The target was UPF0102 protein HZ996_01660 from Flavobacteriales, a member of a family catalogued as uncharacterized. The sequence used may be only one domain of it.

Target sequence: MTHAQEFGRWGEDKATNFLARLGYEILERNWRGAEGEIDILARHENEMVVVEVKTRAEPVDGDEYIRDAQAHRLLDAAEFWMEKRNLEAELRCDLILVIGNSENYRIKHIQDAWRGGPQEL

The binder was a 64-residue miniprotein, changed a little at a time.

Starting design: VKLSPKERRLERVEKNGYPGKVIFIAPFHDPRTGKSYAIELDDADPDKEAKAEAARAEFLERVR

Here is the predicted structure of the unmutated complex.
């Protein structure tokens, strides 16, 4: 496993643990569907939550949103996941930023992190 | 008009704006128990980092 892969996995583990502590039920990790890959798929209350995780040593400009095309792919993948299981639920697409390192980090959880159109450029 | 779950969420985001709720978390480690904690702070608070460090310092002072 490369250093970059270990760093990304560490961040995803932290995001997963954070969600679980808040009462999210973790359903999938690194799930690959026909429409794309989902980092974390979780359920919280009556919502199905698709979570993208970004892990960074330092804050990065432009990191605090999911680009429109990616959000559409993630939501499509989650609908496919639900359809195959005959589940109906409201969908949400969230972003979790894990910033720092194992000794000192912050988590930023951005609900409805979708951003559309040219305004994101 | 019948909307899919995806379409309903995208419509809600368009109406309510981006982003929705934002939660800022500052974790710390409890050396006495060996367990990790996380405290939730207001992301819009300009003092959030100072508050995170103060809370951590206060906890550590109390447990010595």
């Amino acid at each position: 496993m490369t250093h970059a892969q270990e760093f990304g996995r560490w961040g995803e583990d932290k995001a997963t643990n954070f969600l679980a502590r808040l009462g999210y039920e973790i359903l999938e990790r690194n799930w690959r569907g026909a429409e794309g890959e989902i980092d974390i798929l979780a359920r919280h209350e009556n919502e199905m939550v698709v979570v993208e995780v970004k892990t960074r040593a330092e804050p990065v400009d432009g990191d605090e949103y999911i680009r429109d095309a990616q959000a559409h792919r993630l939501l499509d993948a989650a609908e496919f996941w639900m359809e195959k299981r005959n589940l109906e639920a409201e969908l949400r697409c969230d972003l979790i930023l894990v910033i720092g390192n194992s000794e000192n980090y912050r988590i930023k959880h951005i609900q409805d992190a979708w951003r559309g159109g040219p305004q994101e450029l | 008009v019948k909307l899919s779950p995806k379409e309903r969420r995208l419509e809600r985001v368009e109406k309510n704006g981006y982003p929705g709720k934002v939660i800022f978390i500052a974790p710390f480690h409890d050396p006495r128990t060996g367990k990790s904690y996380a405290i939730e702070l207001d992301d819009a608070d300009p003092d959030k980092e100072a508050k995170a460090e103060a809370a951590r310092a206060e906890f550590l002072e109390r447990v010595r």

The site on the target had three parts. An exposed strand, N104 to Q111, offered its backbone for pairing and carried the basic residues R106 and K108. A helix from H72 to M82 presented L75 and M82 beside the acidic D76 and E79. Between them lay a mixed patch: acidic E47, E90 and D112, greasy L91, and the aromatic W114.

The starting binder met the strand with its own first strand, G20 to P27. Its helix 1 covered the target's helix and the mixed patch, and acidic residues on its helix 2 faced R106. Every structure and outcome below came from a structure prediction model, not from an experiment, so whether any of these designs truly binds is unknown.

Each trial edited the working design, the best found so far. An edit was carried forward only if the result was predicted to be better.

## Trial 1: Y18W

Y18 sat in the binder's loop between helix 1 and strand 1. Its side chain hydrogen-bonded to the target's backbone at E64 and Y65 and rested against Y65, A113, W114 and R115. The edit exchanged one large aromatic for another.

The edit came out behind in the prediction, and Y18 stayed. The model gave no reliable placement for W18, so there were no new contacts to compare. One possible reason is that tryptophan lacks tyrosine's hydroxyl and is bulkier, which may have upset this polar arrangement.

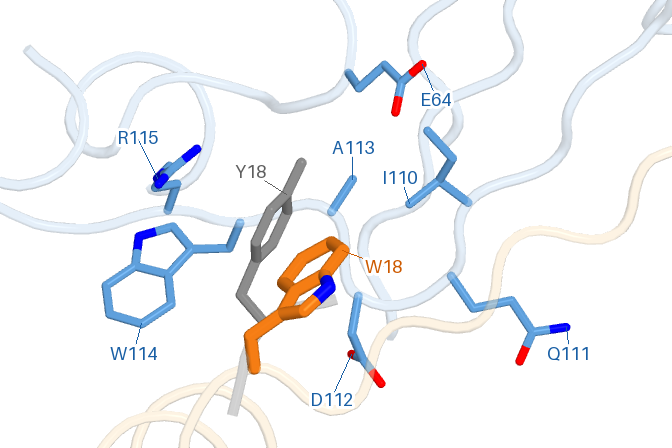
Close-up of Y18W laid onto the earlier design's pose, with the old side chain in gray, the new one in orange and target residues including Y65, W114 and R115 in blue. The close-ups each come from a single predicted structure, whose polar contacts are dashed; the text goes by what most predictions agree on, which may be fewer bonds.

## Trial 2: R8Y

R8, on helix 1, formed a salt bridge with the target's E90. The edit replaced its positive charge with a neutral aromatic ring.

Predicted affinity fell, and R8 was kept. Y8 could not be placed with confidence. The likely cost was the charge itself, since tyrosine cannot form a salt bridge with an acidic residue.

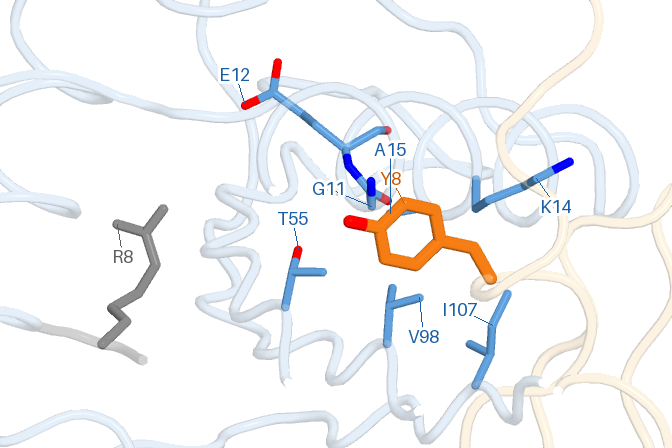
Close-up of R8Y laid onto the earlier design's pose, with target residues including K14, T55 and I107.

## Trial 3: R9K/F24L

R9, one step along helix 1, had salt bridges to E47 and D112, a side-chain hydrogen bond to the backbone of L91, and packing against L91 and R92, though its charge also sat close to that of R92. F24, on strand 1, lay against R106. The edits kept the charge at position 9 and removed the aromatic ring at position 24.

The pair came out behind, and neither edit was carried forward. Neither new residue had a dependable position. Lysine keeps the charge but has fewer hydrogen-bonding groups than arginine, and leucine has no ring to lay on R106. Either could have contributed, and the trial could not separate them.

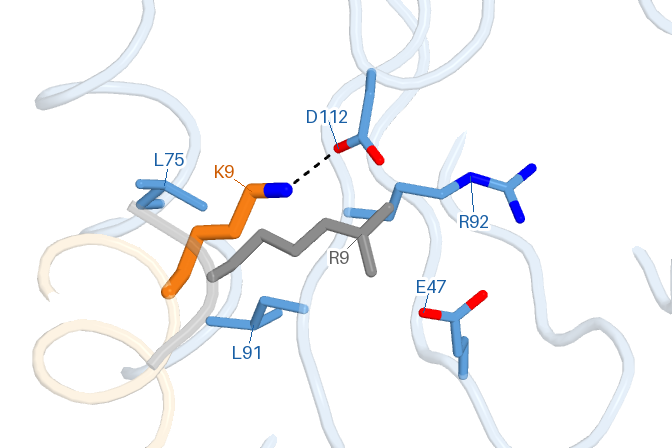
Close-up of R9K, with target residues E47, L75, L91, R92 and D112.

## Trial 4: S4G

S4, in the loop just before helix 1, hydrogen-bonded to E79. Glycine removed the side chain altogether.

The prediction put the two designs about level, so the working design stayed as it was. G4 made no lasting contact with the target. The lost hydrogen bond therefore seemed to count for little, perhaps because P5 and K6 also contacted E79.

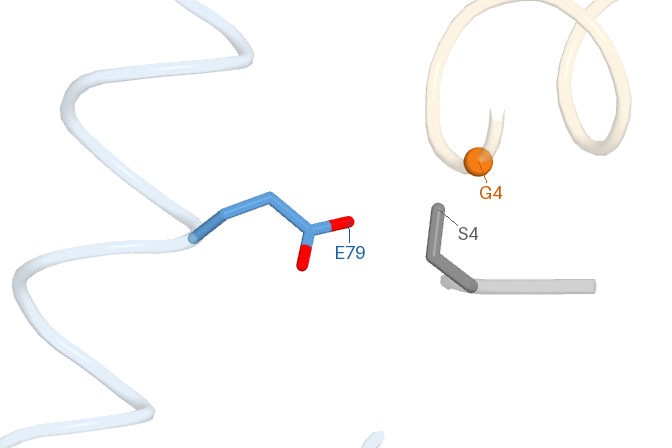
Close-up of S4G, with target residue E79.

## Trial 5: R8M/P27T

This trial returned to R8 and its salt bridge with E90, now replacing it with a flexible, uncharged side chain. It also changed P27, near the end of strand 1, which rested on the target's Y105.

Predicted affinity fell, and both original residues stayed. The model settled on no firm position for M8 or T27. Methionine, like tyrosine before it, could not pair with E90's charge, which may explain part of the drop. The share due to P27T remained unknown.

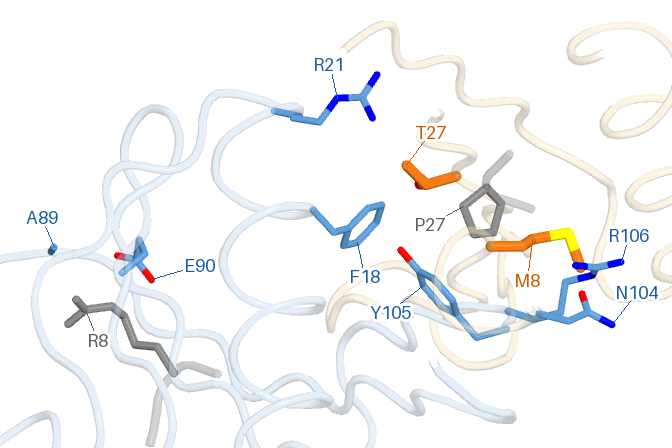
Close-up of R8M and P27T laid onto the earlier design's pose, with target residues including E90, Y105 and R106.

## Trial 6: I23T

I23, in the middle of strand 1, paired backbone to backbone with H109. No target contact was listed for its side chain. Threonine is also branched close to the backbone, a shape common in strands, but it is more polar.

The edit came out ahead in the prediction, and T23 joined the working design. The pairing with H109 was unchanged, so the contacts did not explain the gain.

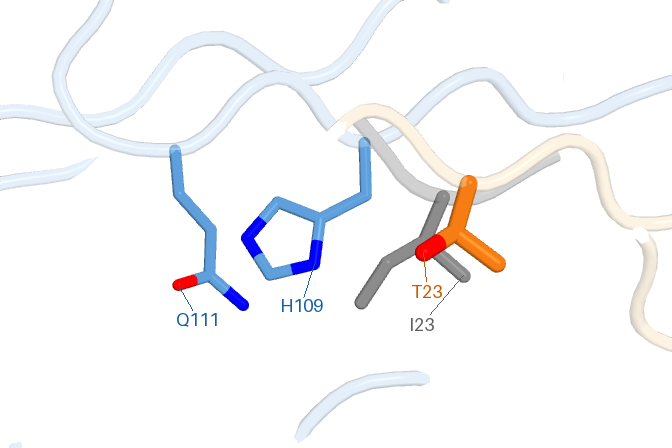
Close-up of I23T, with target residues H109 and Q111.

## Trial 7: P27A

P27 still rested on Y105 but made no backbone hydrogen bond there. Alanine is small and, unlike proline, has a backbone N–H.

Predicted affinity rose by a large margin, and A27 was carried forward. A27 kept its contact with Y105 and added backbone pairing with it. Further along, H29 paired with the backbone of E103, F28 reached N104, and F24 touched K108, while I25 lost its packing on I107. The likely reason is that removing proline let the strand pairing extend.

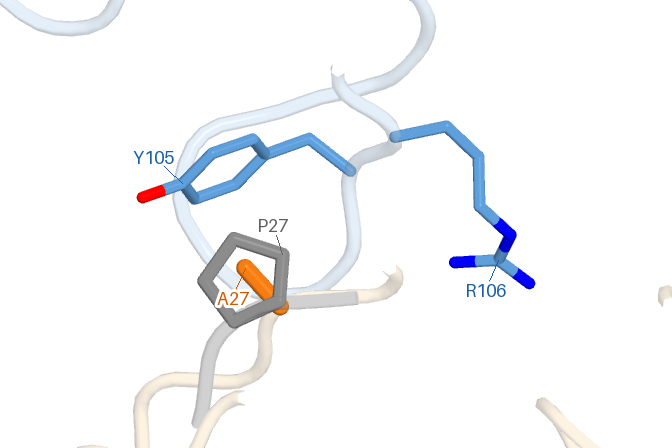
Close-up of P27A, with target residues Y105 and R106.

## Trial 8: I25V/A26G

I25 packed against F18 and paired through its backbone with I107. Its neighbor A26 lay on R106. Both edits trimmed side chains in the middle of the strand.

The double edit fell far behind in the prediction, and I25 and A26 stayed. Neither replacement had a trustworthy position. Glycine is more flexible than alanine and valine fills less space than isoleucine, so a looser strand is a plausible cause, but the two effects could not be told apart.

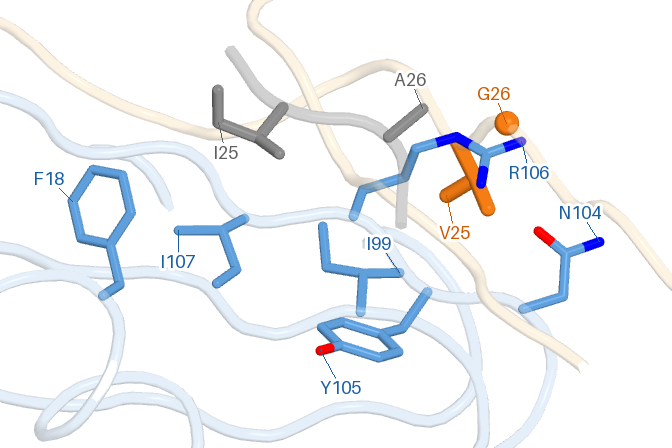
Close-up of I25V and A26G laid onto the earlier design's pose, with target residues including F18, R106 and I107.

## Trial 9: F24L/A27R

F24 now lay against both R106 and K108, and A27 paired with and packed on Y105. The edits removed a ring at one position and put a long, charged side chain at the other.

Predicted affinity dropped sharply, and neither edit was kept. The binder took up a different pose, in which L24 had no steady partner and R27 rested on G116 instead of Y105. Arginine's bulk may have been hard to fit where alanine had been, but F24L changed at the same time.

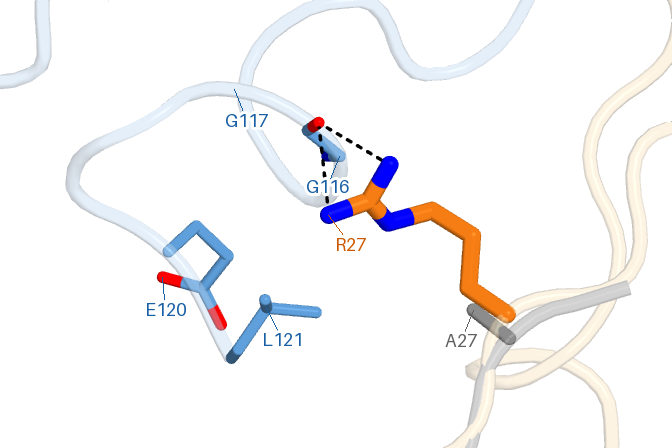
Close-up of A27R with the old binder laid onto the new pose, and target residues G116, G117, E120 and L121.

## Trial 10: R12N/K21L

R12, on helix 1, packed against D112 and formed a salt bridge with it. K21, on strand 1, paired with the backbone of Q111 and lay against it. Both edits removed a positive charge.

The result was about even, so the working design did not change. N12 lost its contact, while L21 kept both of K21's. Elsewhere, R9 gained a salt bridge with E47 and packed on R92, which may have offset the loss at position 12.

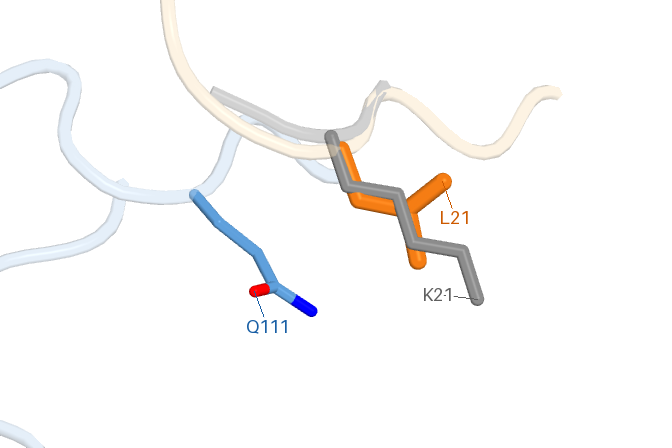
Close-up of K21L, with target residue Q111.

## Trial 11: R9Y/Y18W

In the working design, the side chains of R9 and Y18 both hydrogen-bonded to the backbone of the target's W114 and packed on it, and Y18 also touched R115. The edits put a tyrosine on the helix and a tryptophan in the loop.

The pair came out ahead, and both edits were carried forward. Y9 settled among L75, L91, R92, C93 and D112, with side-chain hydrogen bonds to D112 and to the backbone of C93. W18 kept its packing on W114 and R115 but not the hydrogen bond, and L10 and V13 now reached W114. A ring with a hydroxyl plausibly suited this part-greasy, part-polar patch. Y18W alone had fallen behind in an earlier background and R9Y was never tried alone, so the credit stayed shared.

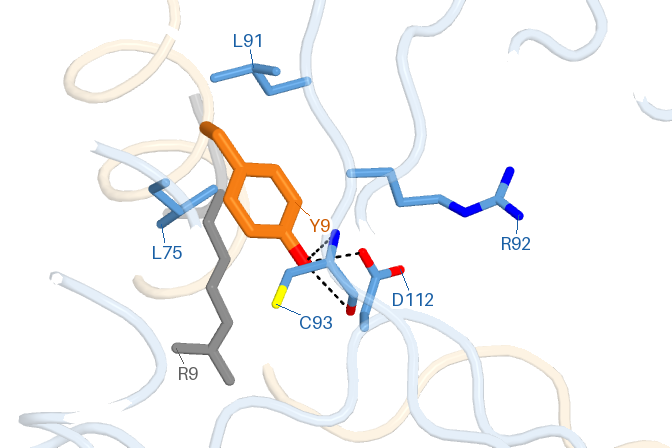
Close-up of R9Y with the old binder laid onto the new pose, and target residues L75, L91, R92, C93 and D112.

## Trial 12: A26E/R56E

A26 lay against R106, and R56, on helix 2, against N104. The edits placed an acidic residue at each position.

The double edit came out far behind, and both were dropped. E26 still packed on R106 but formed no salt bridge, while E56 hydrogen-bonded to N104. Meanwhile V13 lost W114, T23 lost F18 and F28 lost N104. Those losses may account for some of the fall; opposite charge near R106 was evidently not enough.

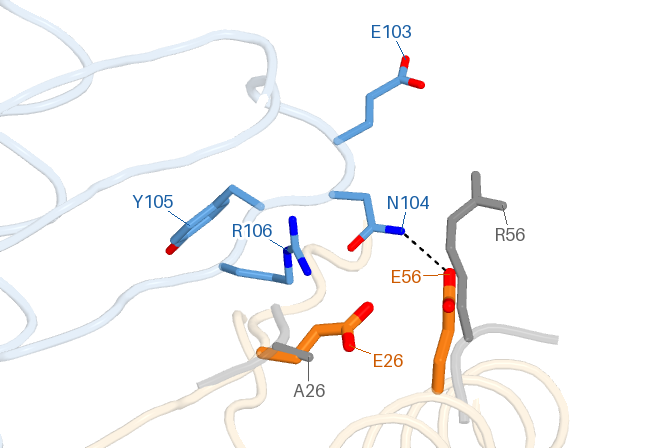
Close-up of A26E and R56E, with target residues E103, N104, Y105 and R106.

## Trial 13: P19G/A27T

P19, in the loop leading into strand 1, packed on I110. A27 paired with Y105 and lay against it. The edits loosened the loop and enlarged the small strand residue.

Predicted affinity fell a long way, and P19 and A27 stayed. Neither new residue was placed reliably. Glycine's flexibility and threonine's extra bulk are both reasonable suspects, and nothing here divided the blame.

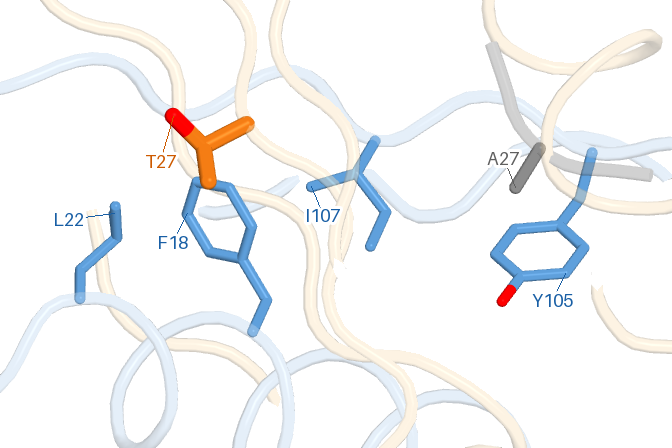
Close-up of A27T laid onto the earlier design's pose, with target residues F18, L22, Y105 and I107.

## Trial 14: W18G

W18 packed on W114 and R115. Glycine tested how much that large side chain contributed.

The prediction showed no real difference, so W18 remained. G18 made only slight contact with D112, R115 and G116. V13 moved its packing from W114 to R115, and E14 formed a salt bridge with R115, a new attraction that may have made up for the missing ring.

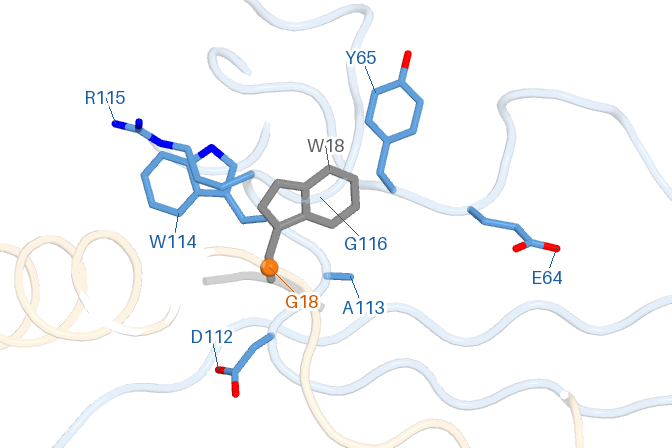
Close-up of W18G, with target residues including D112, W114 and R115.

## Trial 15: E7D/E49P

E7, on helix 1, had only a glancing contact with E79. E49, on helix 2, formed a salt bridge with R106. One edit shortened an acidic side chain; the other put proline in a helix.

The pair came out far behind, and neither was carried forward. D7 and P49 made no steady contacts. Y9 lost its packing on L91 and its hydrogen bond to D112, and R8 lost a salt bridge with E88, despite some new contacts around W114, D112 and R115. Proline tends to disrupt helices and cannot replace a negative charge, so E49P is the likelier culprit, though not an isolated one.

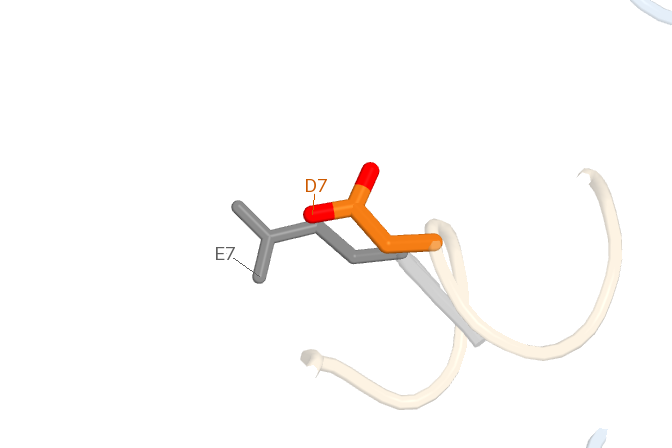
Close-up of E7D, with no target residue close enough to be drawn.

## Trial 16: G20I

G20, at the start of strand 1, paired backbone to backbone with Q111. Isoleucine added a bulky, greasy side chain.

Predicted affinity fell, and G20 stayed. I20 packed on D112 but lost the pairing with Q111, and R8 gained packing on E90. A greasy side chain against an acidic residue was probably a poor exchange for a strand hydrogen bond.

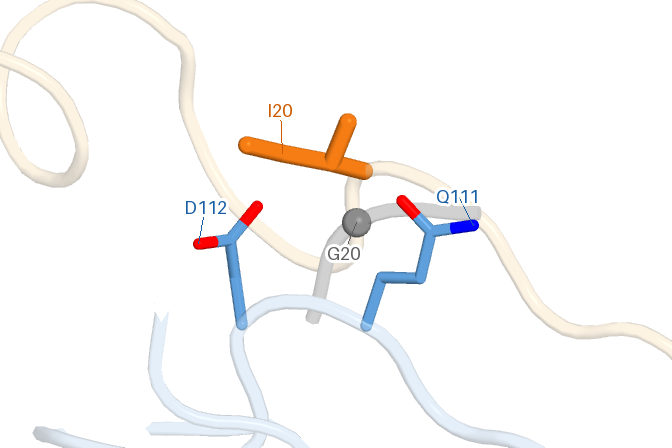
Close-up of G20I, with target residues Q111 and D112.

## The final design

The best design was the one from trial 11, carrying R9Y, Y18W, I23T and P27A. It was predicted to bind far better than the start.

Final design: VKLSPKERYLERVEKNGWPGKVTFIAAFHDPRTGKSYAIELDDADPDKEAKAEAARAEFLERVR

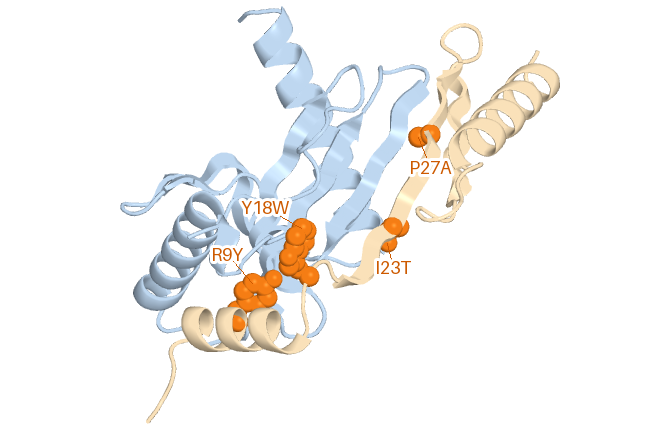
The whole final complex, with the target in pale blue, the binder in pale orange and the side chains that differ from the start as orange spheres.

## What this target wants from a binder

The predictions favored, above all, a strand that pairs along the target's edge from E103 to Q111. Position 27 called for a small residue that can pair: alanine gave the largest gain over proline, while threonine and arginine appeared only in losing pairs. Glycine suited position 20, and threonine did well at 23. Keeping F24, I25 and A26 was the safer choice, though their replacements were never tested alone.

On helix 1, position 8 needed a positive charge for E90, since both neutral replacements came out behind. Position 9 favored tyrosine, which could meet both the greasy and the polar parts of its patch, although that gain was shared with Y18W. Position 18 was more forgiving: tryptophan and glycine came out level in the later design. S4 also seemed dispensable.

On helix 2, E49 and E53 matched the positive charge of R106, and acidic residues there remained the sensible choice. The predictions advised against proline in the pairing strand or in helix 2, bulk at positions 20 and 27, and the loss of charge opposite E90.